# Reshaping a nanobody against an oyster Myb/SANT-like protein

The target is a Myb/SANT-like DNA-binding domain-containing protein from the oyster family, Ostreidae, and the sequence may cover just one domain.

Target: MDAKKQRKANFSDVEVEVLVDAVGTSYKVLYGKFSPCLTNNMKTITWESVTEKVNAVSLQCTRGVVEVKKKWQDMQYAVKKKEAQRKKNLTQTGGGPSQLPMLKPWEEKVC

Starting nanobody: DVQLVESGGGLVQPGGSLRLSCAASESSVVLKYMAWYRQGPGEQRELVAVILKSGLTNYADSVKGRFTISRDNAKNMVYLLMSNLRPEDTAVYYCNRLRRSPWGQGTQVTVSS

Predicted starting complex, target first:
């Protein structure tokens, strides 16, 4: 196998928790509408800041910005897929984090 | 204003144990992420263990199974229990809020036969 195709270590649970927290704290900058107050440069700098926070708890490897963004996108896709499945089953079972009164984890990620 | 004071270091023989303590000033809310780092002679500071406010932990491969990080949120304390110590664990150990300056004075751990 070509060494260039070898994957970096999977994100640890600690890295995931920090990523979720960092994106949540910066959500308006990352996913707000472009305007004179919200530019591509601000979003780029903010993703770099998120990546730095993840790397501050990374024990096995250093994460790149592209890698962190992809991890977040993959997590969002998985959450959206689970939510679609859960909605299909609502007549039998409710519950799960998306029904918490204040904030649901994936609502923070999607908004 | 958060200040971190490390203690509990000392001289110990290989195979021995030590428990390091990190005392934080007044606000536990500020301490989402806490970590232990170490710096050997002529080396760069390296991350050893991390603990989140949730209690979730992770460790450098070199210390997995020998070191245990823990925290007491009510007391604003973070601990590092070091077991089966080896000469290569000799370093100044620091606690920190994820590489934020300034660093404390640290606590010296020396493992020598």
């Amino acid at each position: 196998m070509d060494a260039k195709k070898q994957r970096k270590a999977n994100f640890s649970d600690v890295e995931v928790e920090v990523l979720v927290d960092a994106v949540g704290t910066s959500y308006k900058v990352l996913y707000g509408k472009f305007s004179p107050c919200l530019t591509n440069n601000m979003k780029t700098i903010t993703w770099e800041s998120v990546t730095e926070k993840v790397n501050a708890v990374s024990l096995q490897c250093t994460r790149g910005v592209v890698e962190v963004k992809k991890k977040w996108q993959d997590m969002q896709y998985a959450v959206k897929k689970k939510e679609a499945q859960r909605k299909k089953n609502l007549t039998q079972t409710g519950g799960g984090p998306s029904q918490l009164p204040m904030l649901k984890p994936w609502e923070e990620k999607v908004c | 204003d958060v200040q971190l004071v490390e203690s509990g270091g000392g001289l110990v023989q290989p195979g021995g144990s030590l428990r390091l303590s990190c005392a934080a000033s007044e606000s536990s809310v500020v301490l989402k992420y806490m970590a232990w780092y170490r710096q050997g002679p002529g080396e760069q500071r390296e991350l050893v263990a991390v603990i989140l406010k949730s209690g979730l932990t992770n460790y450098a491969d070199s210390v997995k199974g020998r070191f245990t990080i823990s925290r007491d949120n009510a007391k604003n304390m973070v601990y590092l229990l070091m077991s089966n110590l080896r000469p290569e664990d000799t370093a100044v150990y620091y606690c920190n809020r994820l590489r934020r300056s300034p660093w404390g004075q640290g606590t010296q751990v020396t493992v020598s036969s």

The site combines an acidic stretch of target (D13, E17, D21) with hydrophobic side chains on helices (V14, V18, A56, V57) and a loop (L59). Numbering is sequential along each chain, not an antibody scheme.

All structures and outcomes here are computed predictions about the interface, not measurements. Each step modifies the parent sequence, the best design so far.

## 1. What does Y33W/S54K/N58G do?

In CDR1, Y33 rests on target V18 and hydrogen-bonds to target D21. In CDR2, S54 hydrogen-bonds to target E17, and N58 lies against target V14 and L59.

Result: The combination is computed to be unfavorable. W33 contacts target V18 and D21 without the hydrogen bond, while K54 and G58 only graze their partners. Lost hydrogen bonds and packing probably share the blame.

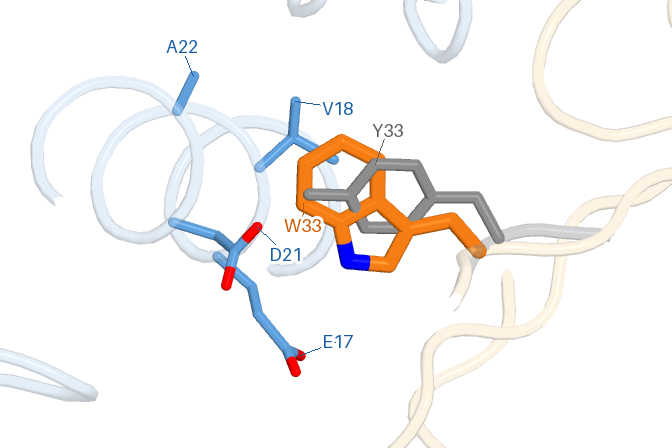
Y33W near target V18 and D21, with the old side chain gray, the new one orange and target residues blue. Each close-up shows one of several predicted models, with close polar atoms joined by dashes; only those that persist from model to model count as bonds in the text.

## 2. How does L52Y/S54N/L56F fare?

L52 sits on target V14, E17 and V18, and L56 on target D13, V14 and E17. Between them, S54 bonds to target E17.

Result: These substitutions are predicted to be very harmful. No reliable binding pose emerges, perhaps because two aromatic rings crowd a helix face that accommodates leucines.

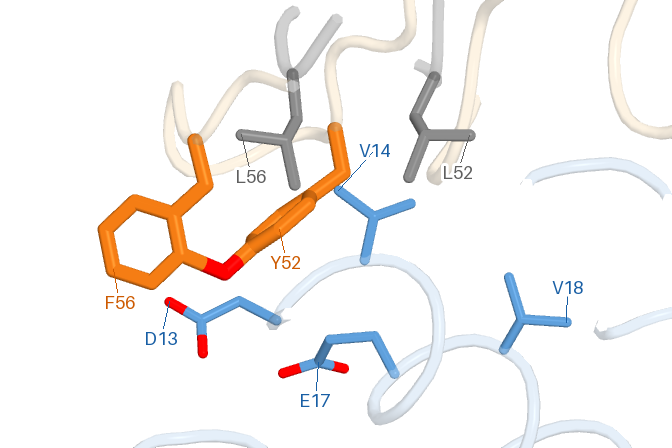
L52Y and L56F beside target D13, V14, E17 and V18.

## 3. What about L56Y/N58F?

Both CDR2 residues contact target V14, with L56 also reaching target D13 and E17, and N58 target L59.

Result: The pair is computed to be strongly unfavorable. The complex cannot be modelled with confidence. There may be too little room for two rings around target V14.

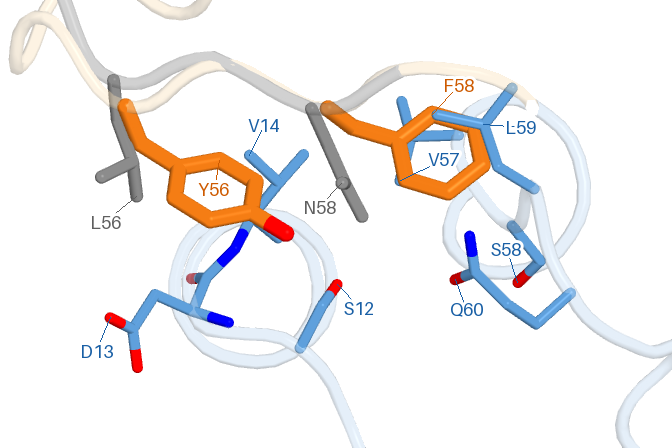
L56Y and N58F, overlaid on the parent's pose, near target D13, V14 and L59.

## 4. What happens with L52K/Y59L?

L52 covers target V14, E17 and V18, while the backbone of binder Y59 hydrogen-bonds to target Q60.

Result: The prediction is very harmful, with no dependable pose. Lysine could in principle pair with target E17, but its charge is probably a poor match for the two valines.

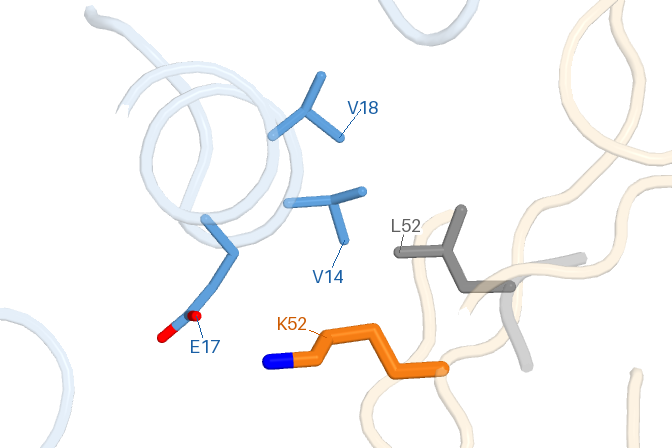
L52K beside target V14, E17 and V18.

## 5. What is the effect of V50T/Y59F?

Each substitution changes a hydroxyl group in CDR2. V50, which gains one, rests on target V57. Y59, which loses one, bonds to target Q60 through its backbone.

Result: This step is predicted to be harmful. T50 still meets target V57, but F59 merely brushes target L59 and the backbone bond is gone. Placing a polar group against valine may be part of the cost.

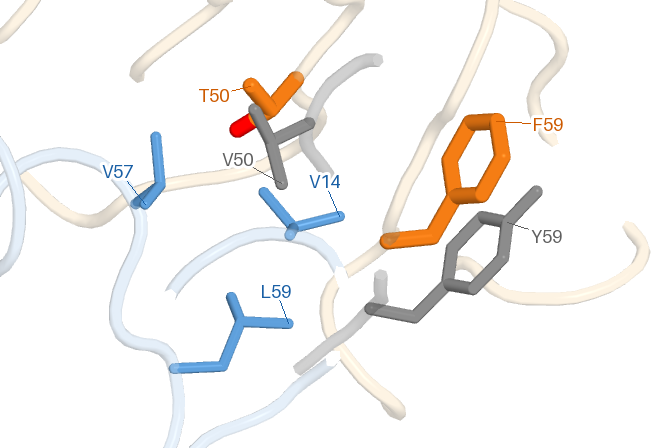
V50T and Y59F near target V14, V57 and L59.

## 6. Where does K32V/L98Q lead?

K32 in CDR1 forms a salt bridge with target D21. L98 in CDR3 lies on target A56 and V57.

Result: The pair is predicted to be harmless, with no real gain. V32 hardly reaches target D21, and Q98 has no stable partner. Binder Y33 trades its contacts with target V18 and D21 for V57. The lost interactions appear dispensable, though this new contact may compensate.

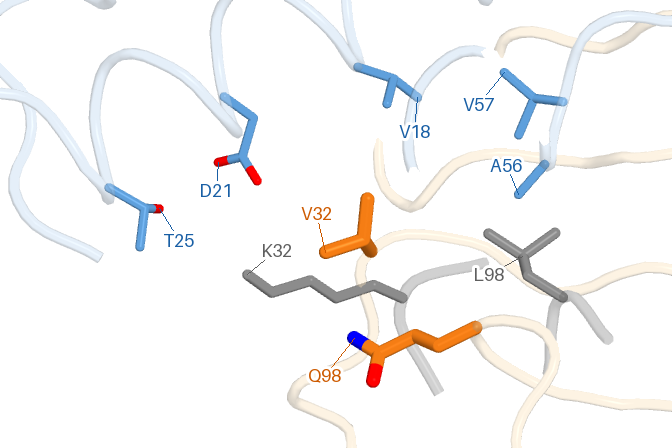
K32V and L98Q near target D21, A56 and V57.

## 7. How does V50I/L52F compare?

Both substitutions enlarge a hydrophobic CDR2 residue: V50 against target V57, and L52 against target V14, E17 and V18.

Result: The change is computed to be highly unfavorable. No credible pose is found, suggesting that shape matters here as well as hydrophobicity.

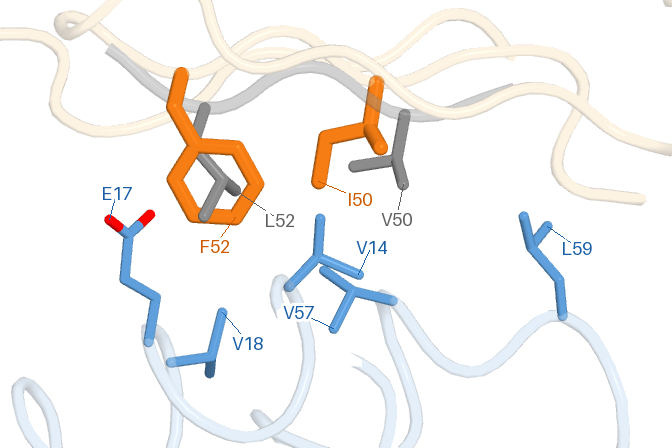
V50I and L52F beside target V14, E17, V18 and V57.

## 8. What does K53L/L98G/R99Y change?

Binder K53 in CDR2 and R99 in CDR3 have no lasting contact with the target. L98 rests on target A56 and V57.

Result: The trio is computed to be favorable and becomes the parent sequence. Y99 lies against target E52 and K53, whereas G98 only skims target A56 and binder L53 stays uninvolved. K32 adds packing on target D21, but the hydrogen bonds from Y33 and Y59 disappear. The tyrosine's broad ring plausibly helps, with glycine perhaps giving the loop room, though neither is tested alone.

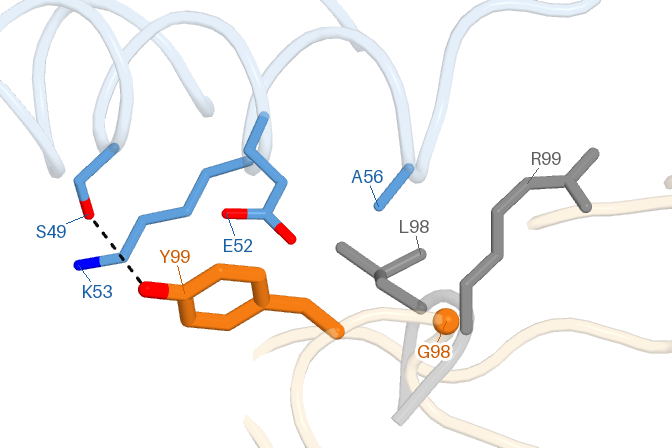
L98G and R99Y near target E52, K53 and A56, with the old binder overlaid on the new pose.

## 9. What comes of Y33E/L52W/N58T?

Y33 now contacts target V18 and V57. L52 lies on target V14, E17 and V18, and N58 on target V14 and L59.

Result: A very harmful effect is predicted, and the pose is unresolved. Tryptophan may overfill position 52, and glutamate brings negative charge toward an already acidic helix.

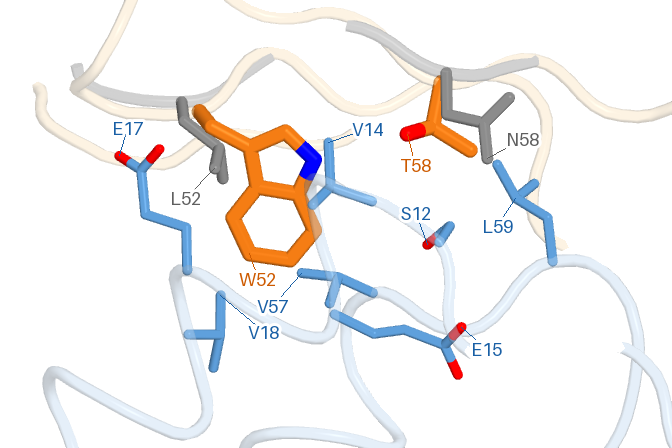
L52W and N58T, overlaid on the parent's pose, near target V14, E17, V18 and L59.

## 10. And L52Y/Y59K?

L52 holds its place on target V14, E17 and V18, while binder Y59 now only brushes target L59 and Q60.

Result: This variant is computed to be strongly unfavorable and yields no trustworthy pose. Since Y59 makes so little contact, losing the leucine is the likelier cause.

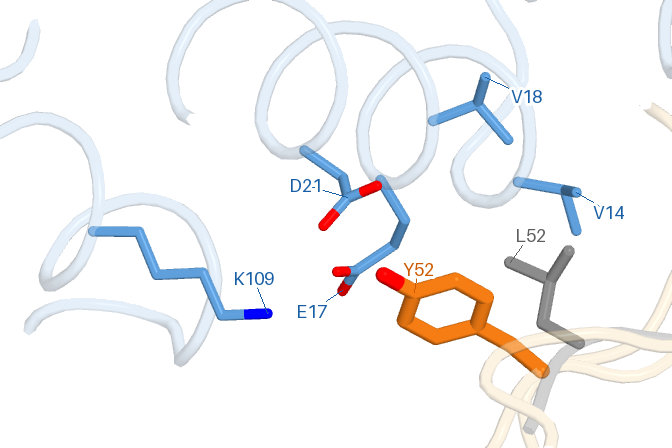
L52Y near target V14, E17 and V18.

## 11. What does Y33R/Y59V/Y99P do?

Y33 contacts target V18 and V57, binder Y59 grazes target L59 and Q60, and Y99 lies on target E52 and K53.

Result: The set is predicted to be harmless but no better, so the parent sequence stays. R33 keeps target V57, V59 remains marginal, and P99 meets target A56. K32 and N58 lose packing on target D21 and V14, respectively. Evidently none of these three tyrosines is indispensable in the model.

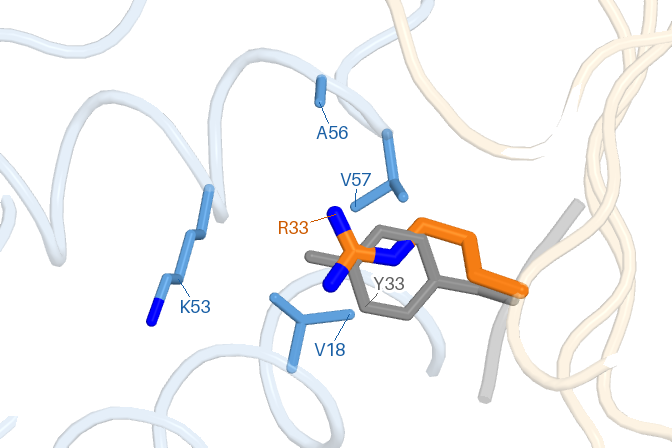
Y33R near target V18, K53, A56 and V57.

## 12. How does L52N/L56V play out?

Both leucines give way to smaller residues. L52 covers target V14, E17 and V18, and L56 covers target D13 and V14.

Result: The substitutions are predicted to be very harmful. The binder shifts, with N52 hydrogen-bonding to target E17 but leaving both valines, and V56 scarcely making contact. S54 loses its bond, and K32 approaches the like-charged target K109. New polar contacts, including a salt bridge from binder R100 to target D21, apparently cannot replace the hydrophobic packing.

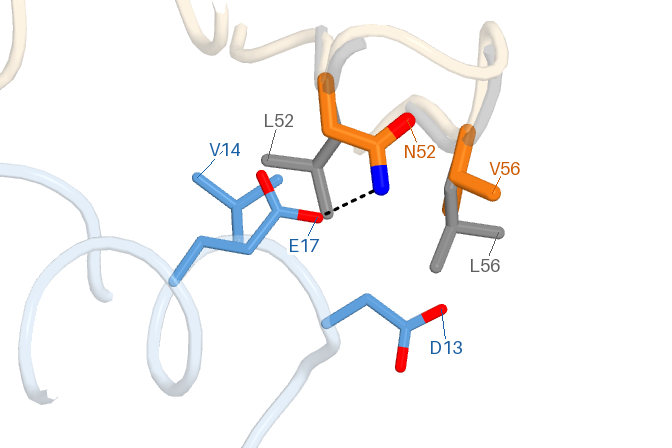
L52N and L56V near target D13, V14 and E17, with the old binder overlaid on the new pose.

## 13. What about Y33L/L52F?

Y33, on target V18 and V57, gives up its ring. L52, on target V14, E17 and V18, acquires one.

Result: The exchange is computed to be highly unfavorable, leaving no convincing pose. Position 52 is the main suspect, since every variant that alters it fares badly.

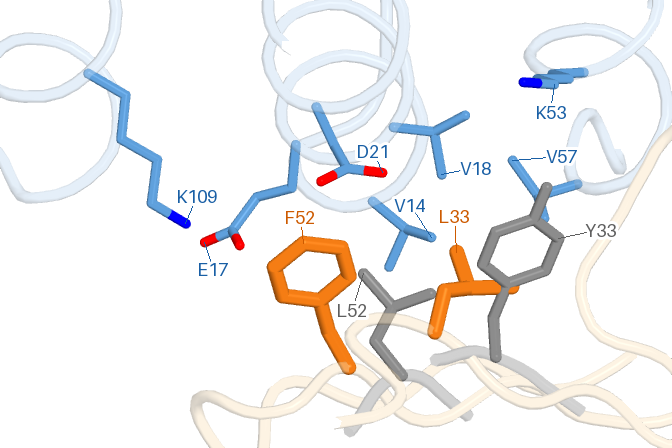
Y33L and L52F near target V14, E17, V18 and V57.

## 14. What follows from Y33F/S54R/T57G?

Y33 contacts target V18 and V57, S54 hydrogen-bonds to target E17, and binder T57 in CDR2 lightly touches target V14.

Result: This combination is predicted to be harmful. F33 lies on target A56 and V57, R54 forms a salt bridge with target E17, and G57 stays peripheral. N58 loses target V14, perhaps because glycine loosens CDR2. The salt bridge does not offset the other changes.

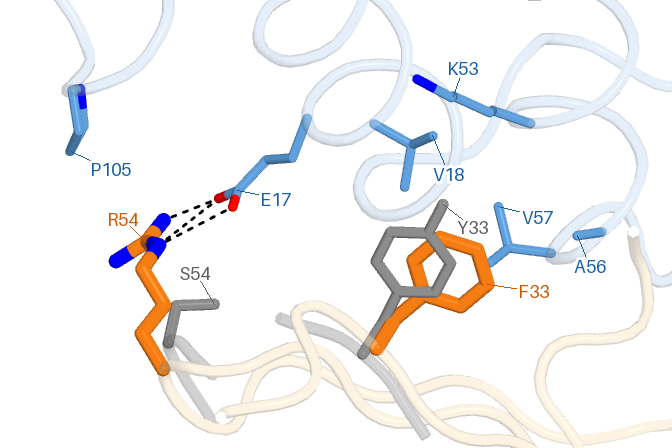
Y33F and S54R near target E17, V18, A56 and V57.

## 15. What is the effect of Y33N/N58D?

Y33 rests on target V18 and V57, and N58 on target V14 and L59.

Result: The pair is computed to be strongly favorable and becomes the parent sequence. N33 only brushes target V18, D58 keeps both partners, and K32 loses its packing and salt bridge with target D21. These contacts do not explain the gain, and neither substitution can be credited alone.

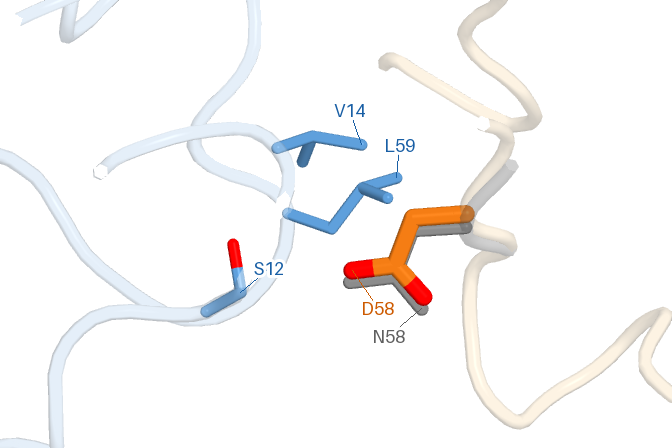
N58D beside target S12, V14 and L59.

## 16. How does Y59N/G98L fare?

Binder Y59 grazes target L59, and G98, here returned to leucine, grazes target A56.

Result: The step is computed to be unfavorable. N59 stays marginal and L98 contacts target V57. Y99 gains target A56 but loses target K53, and binder R100 loses a salt bridge to target E52. Leucine may push CDR3 out of position, though N59 could also contribute.

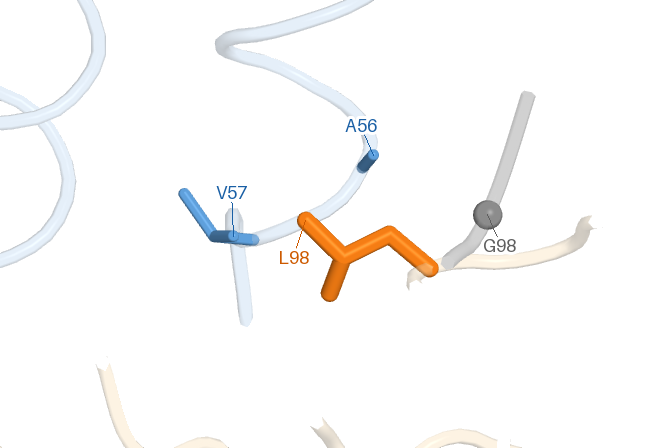
G98L beside target A56 and V57.

## The best design

The design from step 15 is best overall, carrying Y33N/K53L/N58D/L98G/R99Y. Its interface is confidently modelled and predicted to be far more favorable than the starting one.

Final nanobody: DVQLVESGGGLVQPGGSLRLSCAASESSVVLKNMAWYRQGPGEQRELVAVILLSGLTDYADSVKGRFTISRDNAKNMVYLLMSNLRPEDTAVYYCNRGYRSPWGQGTQVTVSS

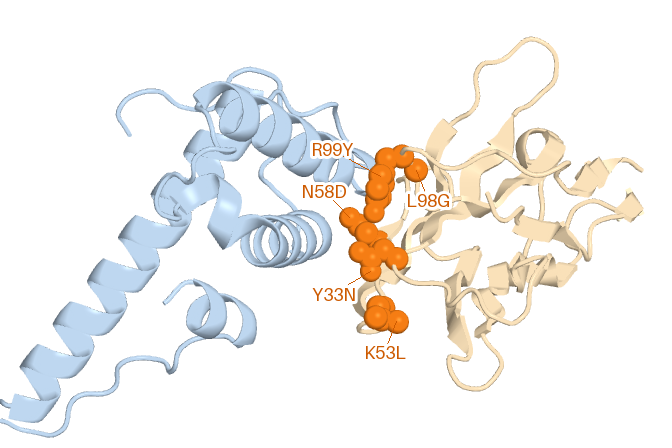
The final complex, with the target pale blue, the binder pale orange and side chains that differ from the start as orange spheres.

## What this target wants

The predictions favor a hydrophobic core of modest side chains. Framework L47 and CDR2 V50 cover target V57 and L59, with V50 also reaching V14. Binder L52 covers target V14, E17 and V18, and L56 covers target D13 and V14. Small, polar S54 hydrogen-bonds to target E17, while D58 fits against target V14 and L59.

In CDR3, they favor glycine at 98 beside Y99, which lies on target E52 and K53, and R100, which pairs with target E52. Proline at 99 is tolerated in one combination. CDR1 can manage with a small N33 and no salt bridge to target D21.

Although substitutions are only tested in groups, the predictions argue most strongly against replacing L52 or L56, whether with rings or smaller residues, or putting lysine at 52. They also disfavor long basic residues at 54, and threonine or isoleucine at 50.